Designing an antibody against a glutaredoxin domain

The target is a glutaredoxin domain-containing protein from Planctomycetota, with unprefixed residue names: MNPTGELLVFTQETCPKCDEAKKKLKAAGMEYKEIRVDTIEGRAEFALHISSINTTPAFYYNGAEYRKVEDVLKQRGK

The starting antibody Fv, with heavy (H:) and light (L:) chains each numbered sequentially: VH: QVQLVQSGAEVKKPGSSVKVSCKASGGIRRLLAVSWVRQAPGQGLEWMGGIFLINGKTNYAQKFQGRVTITADESSAYMELSSLRSEDTAVYYCATEDYDLDSPAFAYWGQGTLVTVSS VL: DIQMTQSPSTLSASVGDRVTITCRASQNYGSAFAWYQQKPGKAPNLLIYKASNLQTGVPSRFSGSGSGTEFTLTISSLQPDDLATYYCQQGLFIFTFGQGTKVEVK

Structure prediction before any mutation:
Amino acid sequence: MNPTGELLVFTQETCPKCDEAKKKLKAAGMEYKEIRVDTIEGRAEFALHISSINTTPAFYYNGAEYRKVEDVLKQRGK
Amino acid sequence: QVQLVQSGAEVKKPGSSVKVSCKASGGIRRLLAVSWVRQAPGQGLEWMGGIFLINGKTNYAQKFQGRVTITADESSAYMELSSLRSEDTAVYYCATEDYDLDSPAFAYWGQGTLVTVSS
Amino acid sequence: DIQMTQSPSTLSASVGDRVTITCRASQNYGSAFAWYQQKPGKAPNLLIYKASNLQTGVPSRFSGSGSGTEFTLTISSLQPDDLATYYCQQGLFIFTFGQGTKVEVK
Repeated sequence: MNPTGELLVFTQETCPKCDEAKKKLKAAGMEYKEIRVDTIEGRAEFALHISSINTTPAFYYNGAEYRKVEDVLKQRGK
Repeated sequence: QVQLVQSGAEVKKPGSSVKVSCKASGGIRRLLAVSWVRQAPGQGLEWMGGIFLINGKTNYAQKFQGRVTITADESSAYMELSSLRSEDTAVYYCATEDYDLDSPAFAYWGQGTLVTVSS
Repeated sequence: DIQMTQSPSTLSASVGDRVTITCRASQNYGSAFAWYQQKPGKAPNLLIYKASNLQTGVPSRFSGSGSGTEFTLTISSLQPDDLATYYCQQGLFIFTFGQGTKVEVK
């Protein structure tokens, strides 16, 4: 199994929980692509990957969506 | 430059359902999302829910959860409201965003569909 | 769901007056904020998107401002054509409108 899947982090312009999540990812050395959902491209990308979450932050990693950064960190290397 | 055209006015009995359609110039599938907004006589605007056309993902306002179903096919988006009551008498609008604004704001609106619920 | 408190509910002003309508959101969604004008018997029209951006075709006497949870719509010099109800809106995935402000021209 290849652990190199791209982590997508869905954020919005003003989002303290998003800022906290990004800090935790950086501290853990986990690479990610930030996608702003308050842009039309970001809204489209969100709709393609996220089926049940309607809040930010939201995470897409290795084919699964997550609400909490801690749950993404548990998946690291899998 | 999107035109949204809705189905015609309807008169319904309490307890029944109504399904309103919304057709887009150039096809509904070219839109990112369609929202439904209603307005009871003399009242404000009330967002009911919306659908992303890419994957059919729906979001509903809490008030309408369980009574509203939003769907789409090749040509149109639909809003179905069940268990109708007199307070559901309203004009129902479909609306969508404009890609050029890079904003989810509703730039295009259908003409509205009056649904009257009377015994 | 976001709650939006719009004030005033009704406002009466003379042609030429400066009019200000305020909207307060229960959550801070940044600039994902819009204003709409609705004339009797017609669908709403988008006036302002992203809190302060004027939609094409909207007269320059309309402006939007604000950030965080408090936003304003200003009409710098009220005209007879501005007789309408105005709604604020916020949302990205789930949307909420304010209760509306009916503007009457004296």

All structures and effects on binding are computed predictions, not measurements.

Step 1 makes the substitutions H:L32V, H:Y99L and L:F93Y, and the prediction is a setback. H:Leu32 lies against Ile40, Arg43 and Ala44 of a target helix, whereas the shorter valine only grazes Ile40. H:Leu99 keeps the tyrosine's contact with Ile40. L:Tyr93 retains Phe46 and hydrogen-bonds to the Ile50 backbone, but gives up Val37 and Asn54. Thinner packing may be the cost, and the starting design stays.

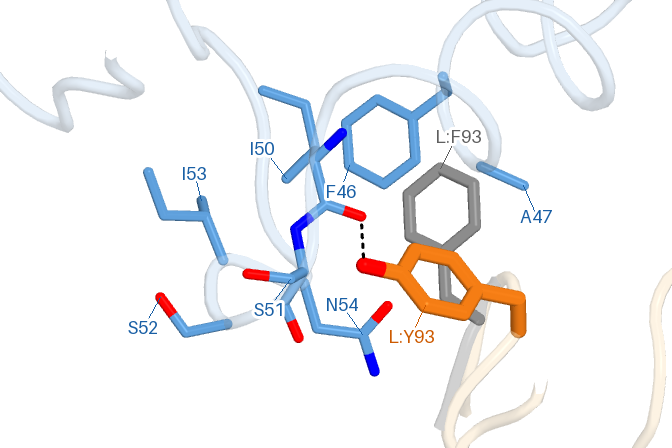
L:F93Y near target Phe46, Ile50 and Asn54, with the old binder laid onto the new pose, the old side chain gray, the new orange and the target blue. Here and below, any dashes link polar atoms that lie close in one sampled model; the text goes by what most predictions agree on, which may be fewer bonds.

Step 2 tries L:S31N and L:L92I, and binding probably persists about unchanged. Asparagine preserves the serine's hydrogen bond to Glu13. Isoleucine trades Asp38 for Val37 and Arg43, keeping Gln12 and a backbone hydrogen bond to Arg43. Like replaces like, and neither is carried forward.

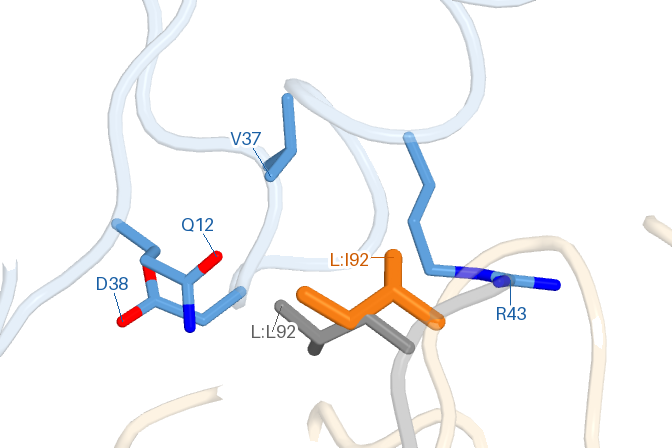
L:L92I beside target Gln12, Val37, Asp38 and Arg43.

In step 3, under H:F52Y, H:Y99P and H:D102T, predicted affinity goes up. The pose shifts, and H:Tyr52 in CDR-H2 covers Ile40 and Ala44 as well as the phenylalanine's Arg43 and Ala47. H:Pro99 still meets Ile40, while H:Thr102 gives up the aspartate's hold on Thr39 and Ile40. Nearby, H:Ile54 moves from Leu48 to Ile40 and Glu41, and H:Asn55 bonds to the Ala44 backbone. CDR-H2 plausibly sits better on the helix, though no single substitution can claim the credit. This becomes the best design so far.

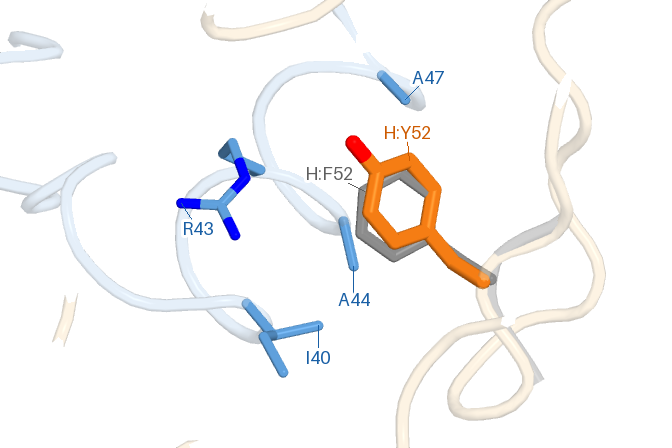
H:F52Y with target Ile40, Arg43, Ala44 and Ala47, the old binder laid onto the new pose.

Step 4 introduces L:L92D and L:I94T, a large predicted setback. In CDR-L3, L:Leu92 had rested against Gln12 and Val37, while L:Ile94 only brushed Asn54. The variant cannot be placed reliably, so its contacts are unknown. A charge beside nonpolar Val37 may be costly. Both are dropped.

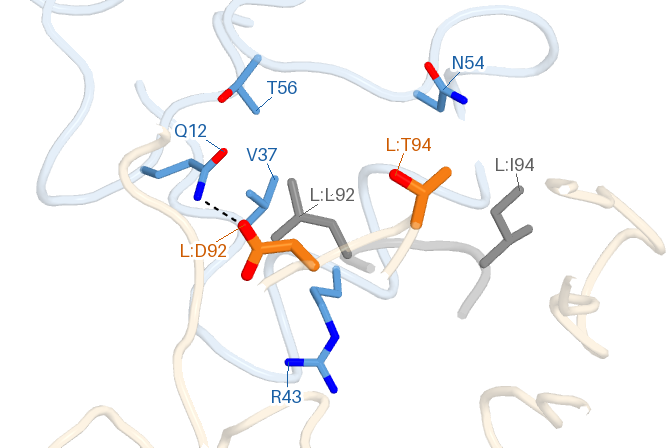
L:L92D and L:I94T with target Gln12, Val37, Arg43 and Asn54.

For the step 5 variant, H:E97L with H:T102Y, binding probably deteriorates sharply. H:Glu97 in CDR-H3 had formed a salt bridge with Arg43, which leucine cannot do, and H:Thr102 had only skimmed Asp38. No trustworthy pose emerges. The lost charge pair is a natural suspect, although the bulky tyrosine could contribute. Neither is kept.

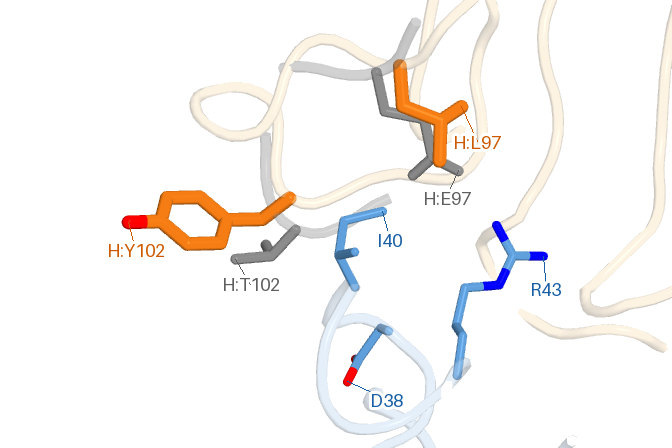
H:E97L and H:T102Y with target Asp38, Ile40 and Arg43.

Under H:P99R and L:F93Y, in step 6, expected affinity goes down. Arginine hardly reaches Ile40, against which proline fitted. L:Tyr93 keeps Phe46 but leaves Val37, Arg43 and Asn54 for Ala47 and Ser51. Tyrosine here has now accompanied two setbacks, both also altering H:99, so the blame cannot be divided. The step 3 design stands.

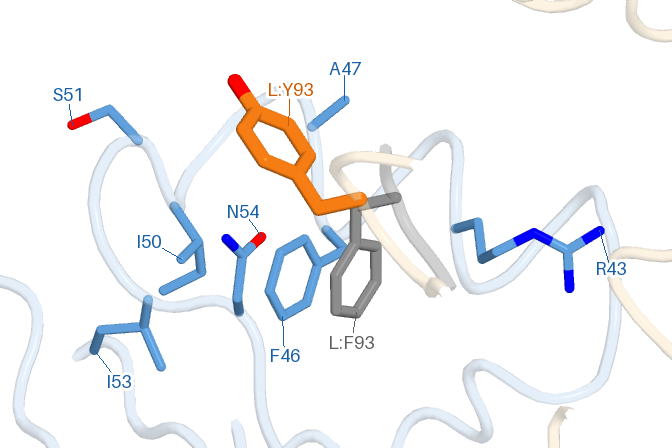
L:F93Y among target Arg43, Phe46, Ala47, Ser51 and Asn54.

Step 7 combines H:Y52L, H:S103F and L:Y29S, and the computed result is a large setback. Leucine only grazes the helix that H:Tyr52 covered. H:Phe103 touches Asp38 but lacks the serine's backbone-to-backbone hydrogen bond with it, and L:Ser29 loses the tyrosine's contact with Asn54 and Thr55. The pose shifts, with H:Ile54 returning to Leu48. Removing both tyrosine rings probably costs too much packing, and the variant is discarded.

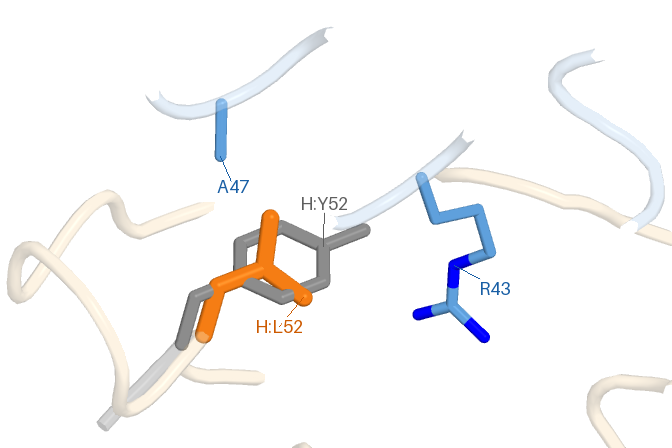
H:Y52L with target Arg43 and Ala47, the old binder laid onto the new pose.

With L:S31N and L:F93I, in step 8, binding probably improves. L:Asn31 makes only glancing contact with Gln12 and Thr14. L:Ile93 keeps Arg43 and Phe46 while releasing Val37 and Asn54. Meanwhile, the L:Tyr29 backbone gains a hydrogen bond to Gln12, and L:Leu92 reaches Thr55. A smaller residue at L:93 may let its neighbors settle closer. Both substitutions join the best design so far.

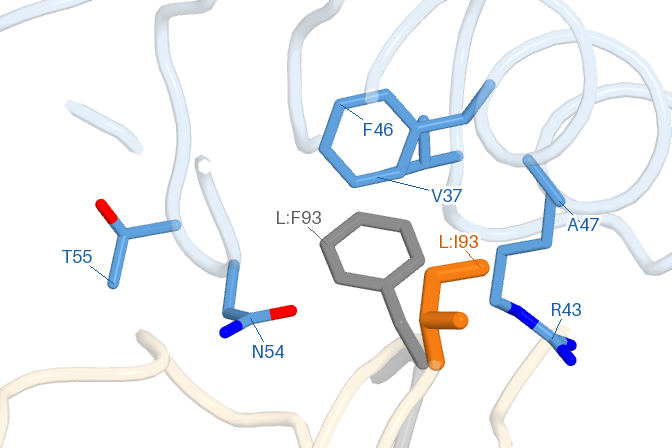
L:F93I near target Val37, Arg43, Phe46 and Asn54.

Step 9 brings H:S103K, L:G30Y and L:L92H, under which predicted affinity falls steeply. Previously, H:Ser103 bonded to the Asp38 backbone, L:Gly30 skimmed Gln12, and L:Leu92 lay against Gln12, Val37 and Thr55. The new placement is too uncertain to interpret. Added bulk or the loss of the nonpolar leucine could be responsible, and nothing is retained.

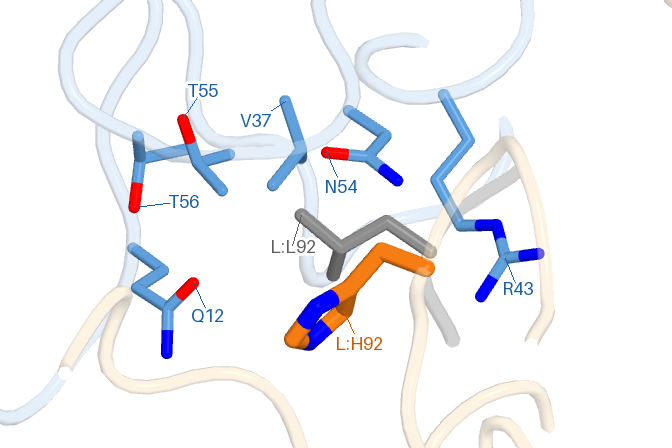
L:L92H with target Gln12, Val37 and Thr55.

Step 10 pairs H:Y52F with L:A32H, and the prediction is a setback. Phenylalanine touches the same helix residues as tyrosine, so contacts reveal no cost of removing the hydroxyl. L:His32 hydrogen-bonds to Asp38, where alanine had only brushed Gln12, but L:Tyr29 and L:Leu92 lose their hold on Gln12. The new bond may come at its neighbors' expense. The step 8 design stays.

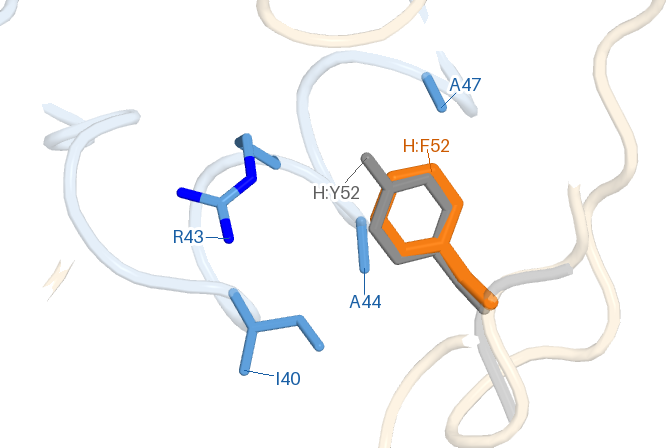
H:Y52F with target Ile40, Arg43, Ala44 and Ala47.

For H:P99Y with L:L92N, in step 11, binding probably deteriorates greatly. The proline against Ile40 and the leucine against Val37 both go, and no dependable pose results. The starting design accommodated H:Tyr99, so suspicion leans toward another polar residue at L:92, though the pose has changed since then. Both are dropped.

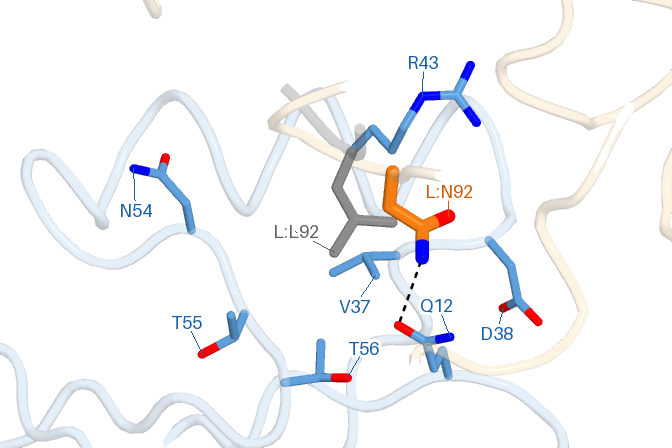
L:L92N with target Gln12, Val37 and Thr55.

Under H:Y52W and L:A32I, in step 12, modelled affinity goes far down. Tryptophan keeps Arg43 and Ala47 but loses Ile40 and Ala44. H:Ile54 and H:Asn55 also lose the contacts they gained in step 3. L:Ile32 meets Gln12 more fully than alanine, evidently without compensating. The larger ring may unseat CDR-H2, and neither substitution is kept.

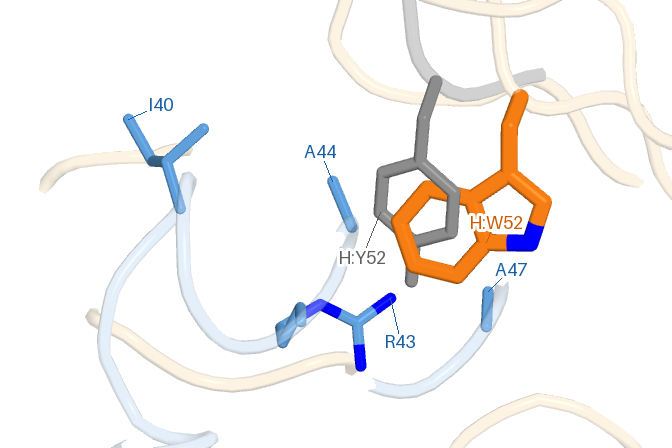
H:Y52W with target Ile40, Arg43, Ala44 and Ala47.

Step 13 makes L:G30N and L:I93Q, a predicted improvement. Where glycine scarcely reached Gln12, L:Asn30 in CDR-L1 hydrogen-bonds to it and also lies against Thr14 and Cys15. L:Gln93 keeps the isoleucine's contact with Phe46 and bonds to the Arg43 backbone. These amides appear to outweigh a lost salt bridge between L:Lys50 and Glu13. The pair is carried into the best design so far.

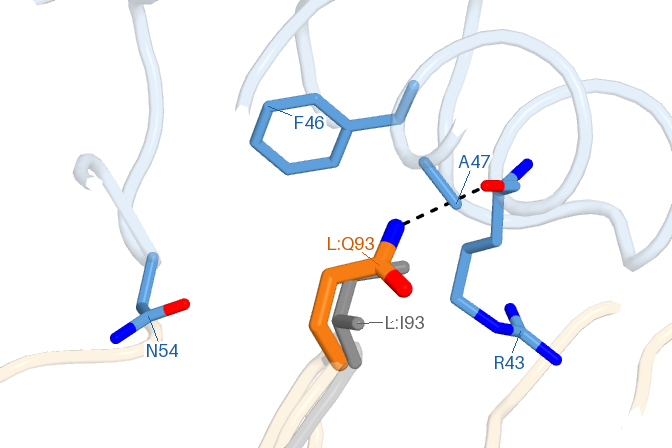
L:I93Q near target Arg43 and Phe46.

With H:Y52F and L:Y29F, in step 14, binding probably deteriorates markedly. Each substitution removes only a hydroxyl, yet H:Phe52 loses Ile40, as does H:Ile54. L:Phe29 stays against Asn54 and Thr55 but loses the backbone bond to Gln12, and the bond between H:Ser103 and Asp38 also goes. The hydroxyls may help position the loops, though the contacts do not show how. Both tyrosines stay.

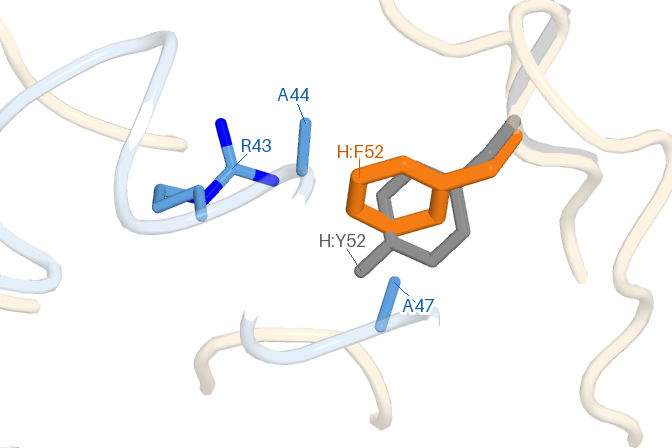
H:Y52F with target Arg43, Ala44 and Ala47, the old binder laid onto the new pose.

In step 15, under H:Y52G, H:S103L and L:L92I, expected affinity drops sharply. Glycine makes no lasting contact where tyrosine spanned the helix. H:Leu103 touches Val37 and Asp38 but lacks the backbone bond, and L:Ile92 leaves Gln12 and Val37 for Thr55. New CDR-L1 hydrogen bonds to Thr55 and Thr56 apparently cannot replace the lost helix packing. The variant is discarded.

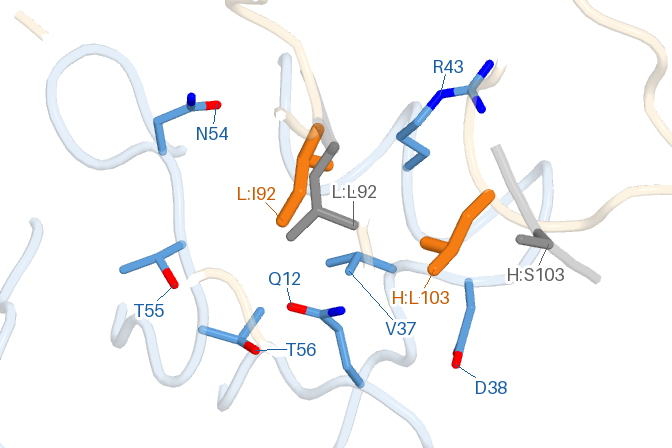
L:L92I and H:S103L with target Gln12, Val37, Asp38 and Thr55.

The best design overall comes from step 13. It carries H:F52Y, H:Y99P, H:D102T, L:G30N, L:S31N and L:F93Q, has a confidently modelled interface, and is predicted to bind far better than the start.

Its sequence is: VH: QVQLVQSGAEVKKPGSSVKVSCKASGGIRRLLAVSWVRQAPGQGLEWMGGIYLINGKTNYAQKFQGRVTITADESSAYMELSSLRSEDTAVYYCATEDPDLTSPAFAYWGQGTLVTVSS VL: DIQMTQSPSTLSASVGDRVTITCRASQNYNNAFAWYQQKPGKAPNLLIYKASNLQTGVPSRFSGSGSGTEFTLTISSLQPDDLATYYCQQGLQIFTFGQGTKVEVK

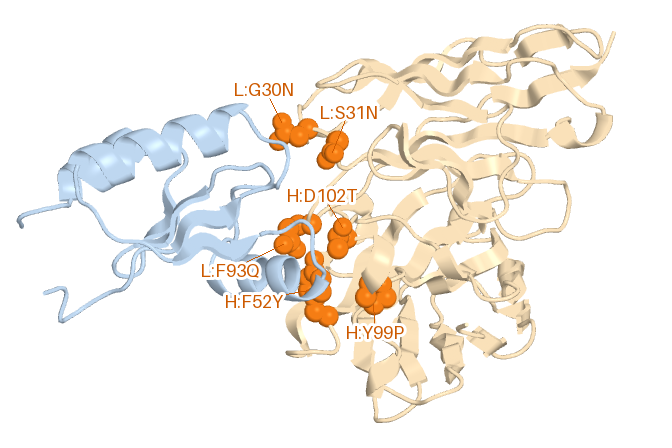
The whole final complex, target pale blue and binder pale orange, with side chains that differ from the start as orange spheres.

The predictions favor a binder that covers the target helix from Ile40 to Ala47. That means tyrosine at H:52, nonpolar side chains at H:32, H:54 and H:99 around Ile40, and glutamate at H:97 to pair with Arg43. Serine at H:103 suits the backbone bond to Asp38. On the light chain, they favor an aliphatic residue at L:92 beside Val37, tyrosine at L:29 against Asn54 and Thr55, and amides at L:30 and L:93 to bond with Gln12 and the Arg43 backbone.

They argue against replacing H:Tyr52 or H:Glu97, polar residues at L:92, tyrosine at L:93, and extra bulk at H:103 or L:32. Every step changes several residues, so these preferences are inferences from combinations.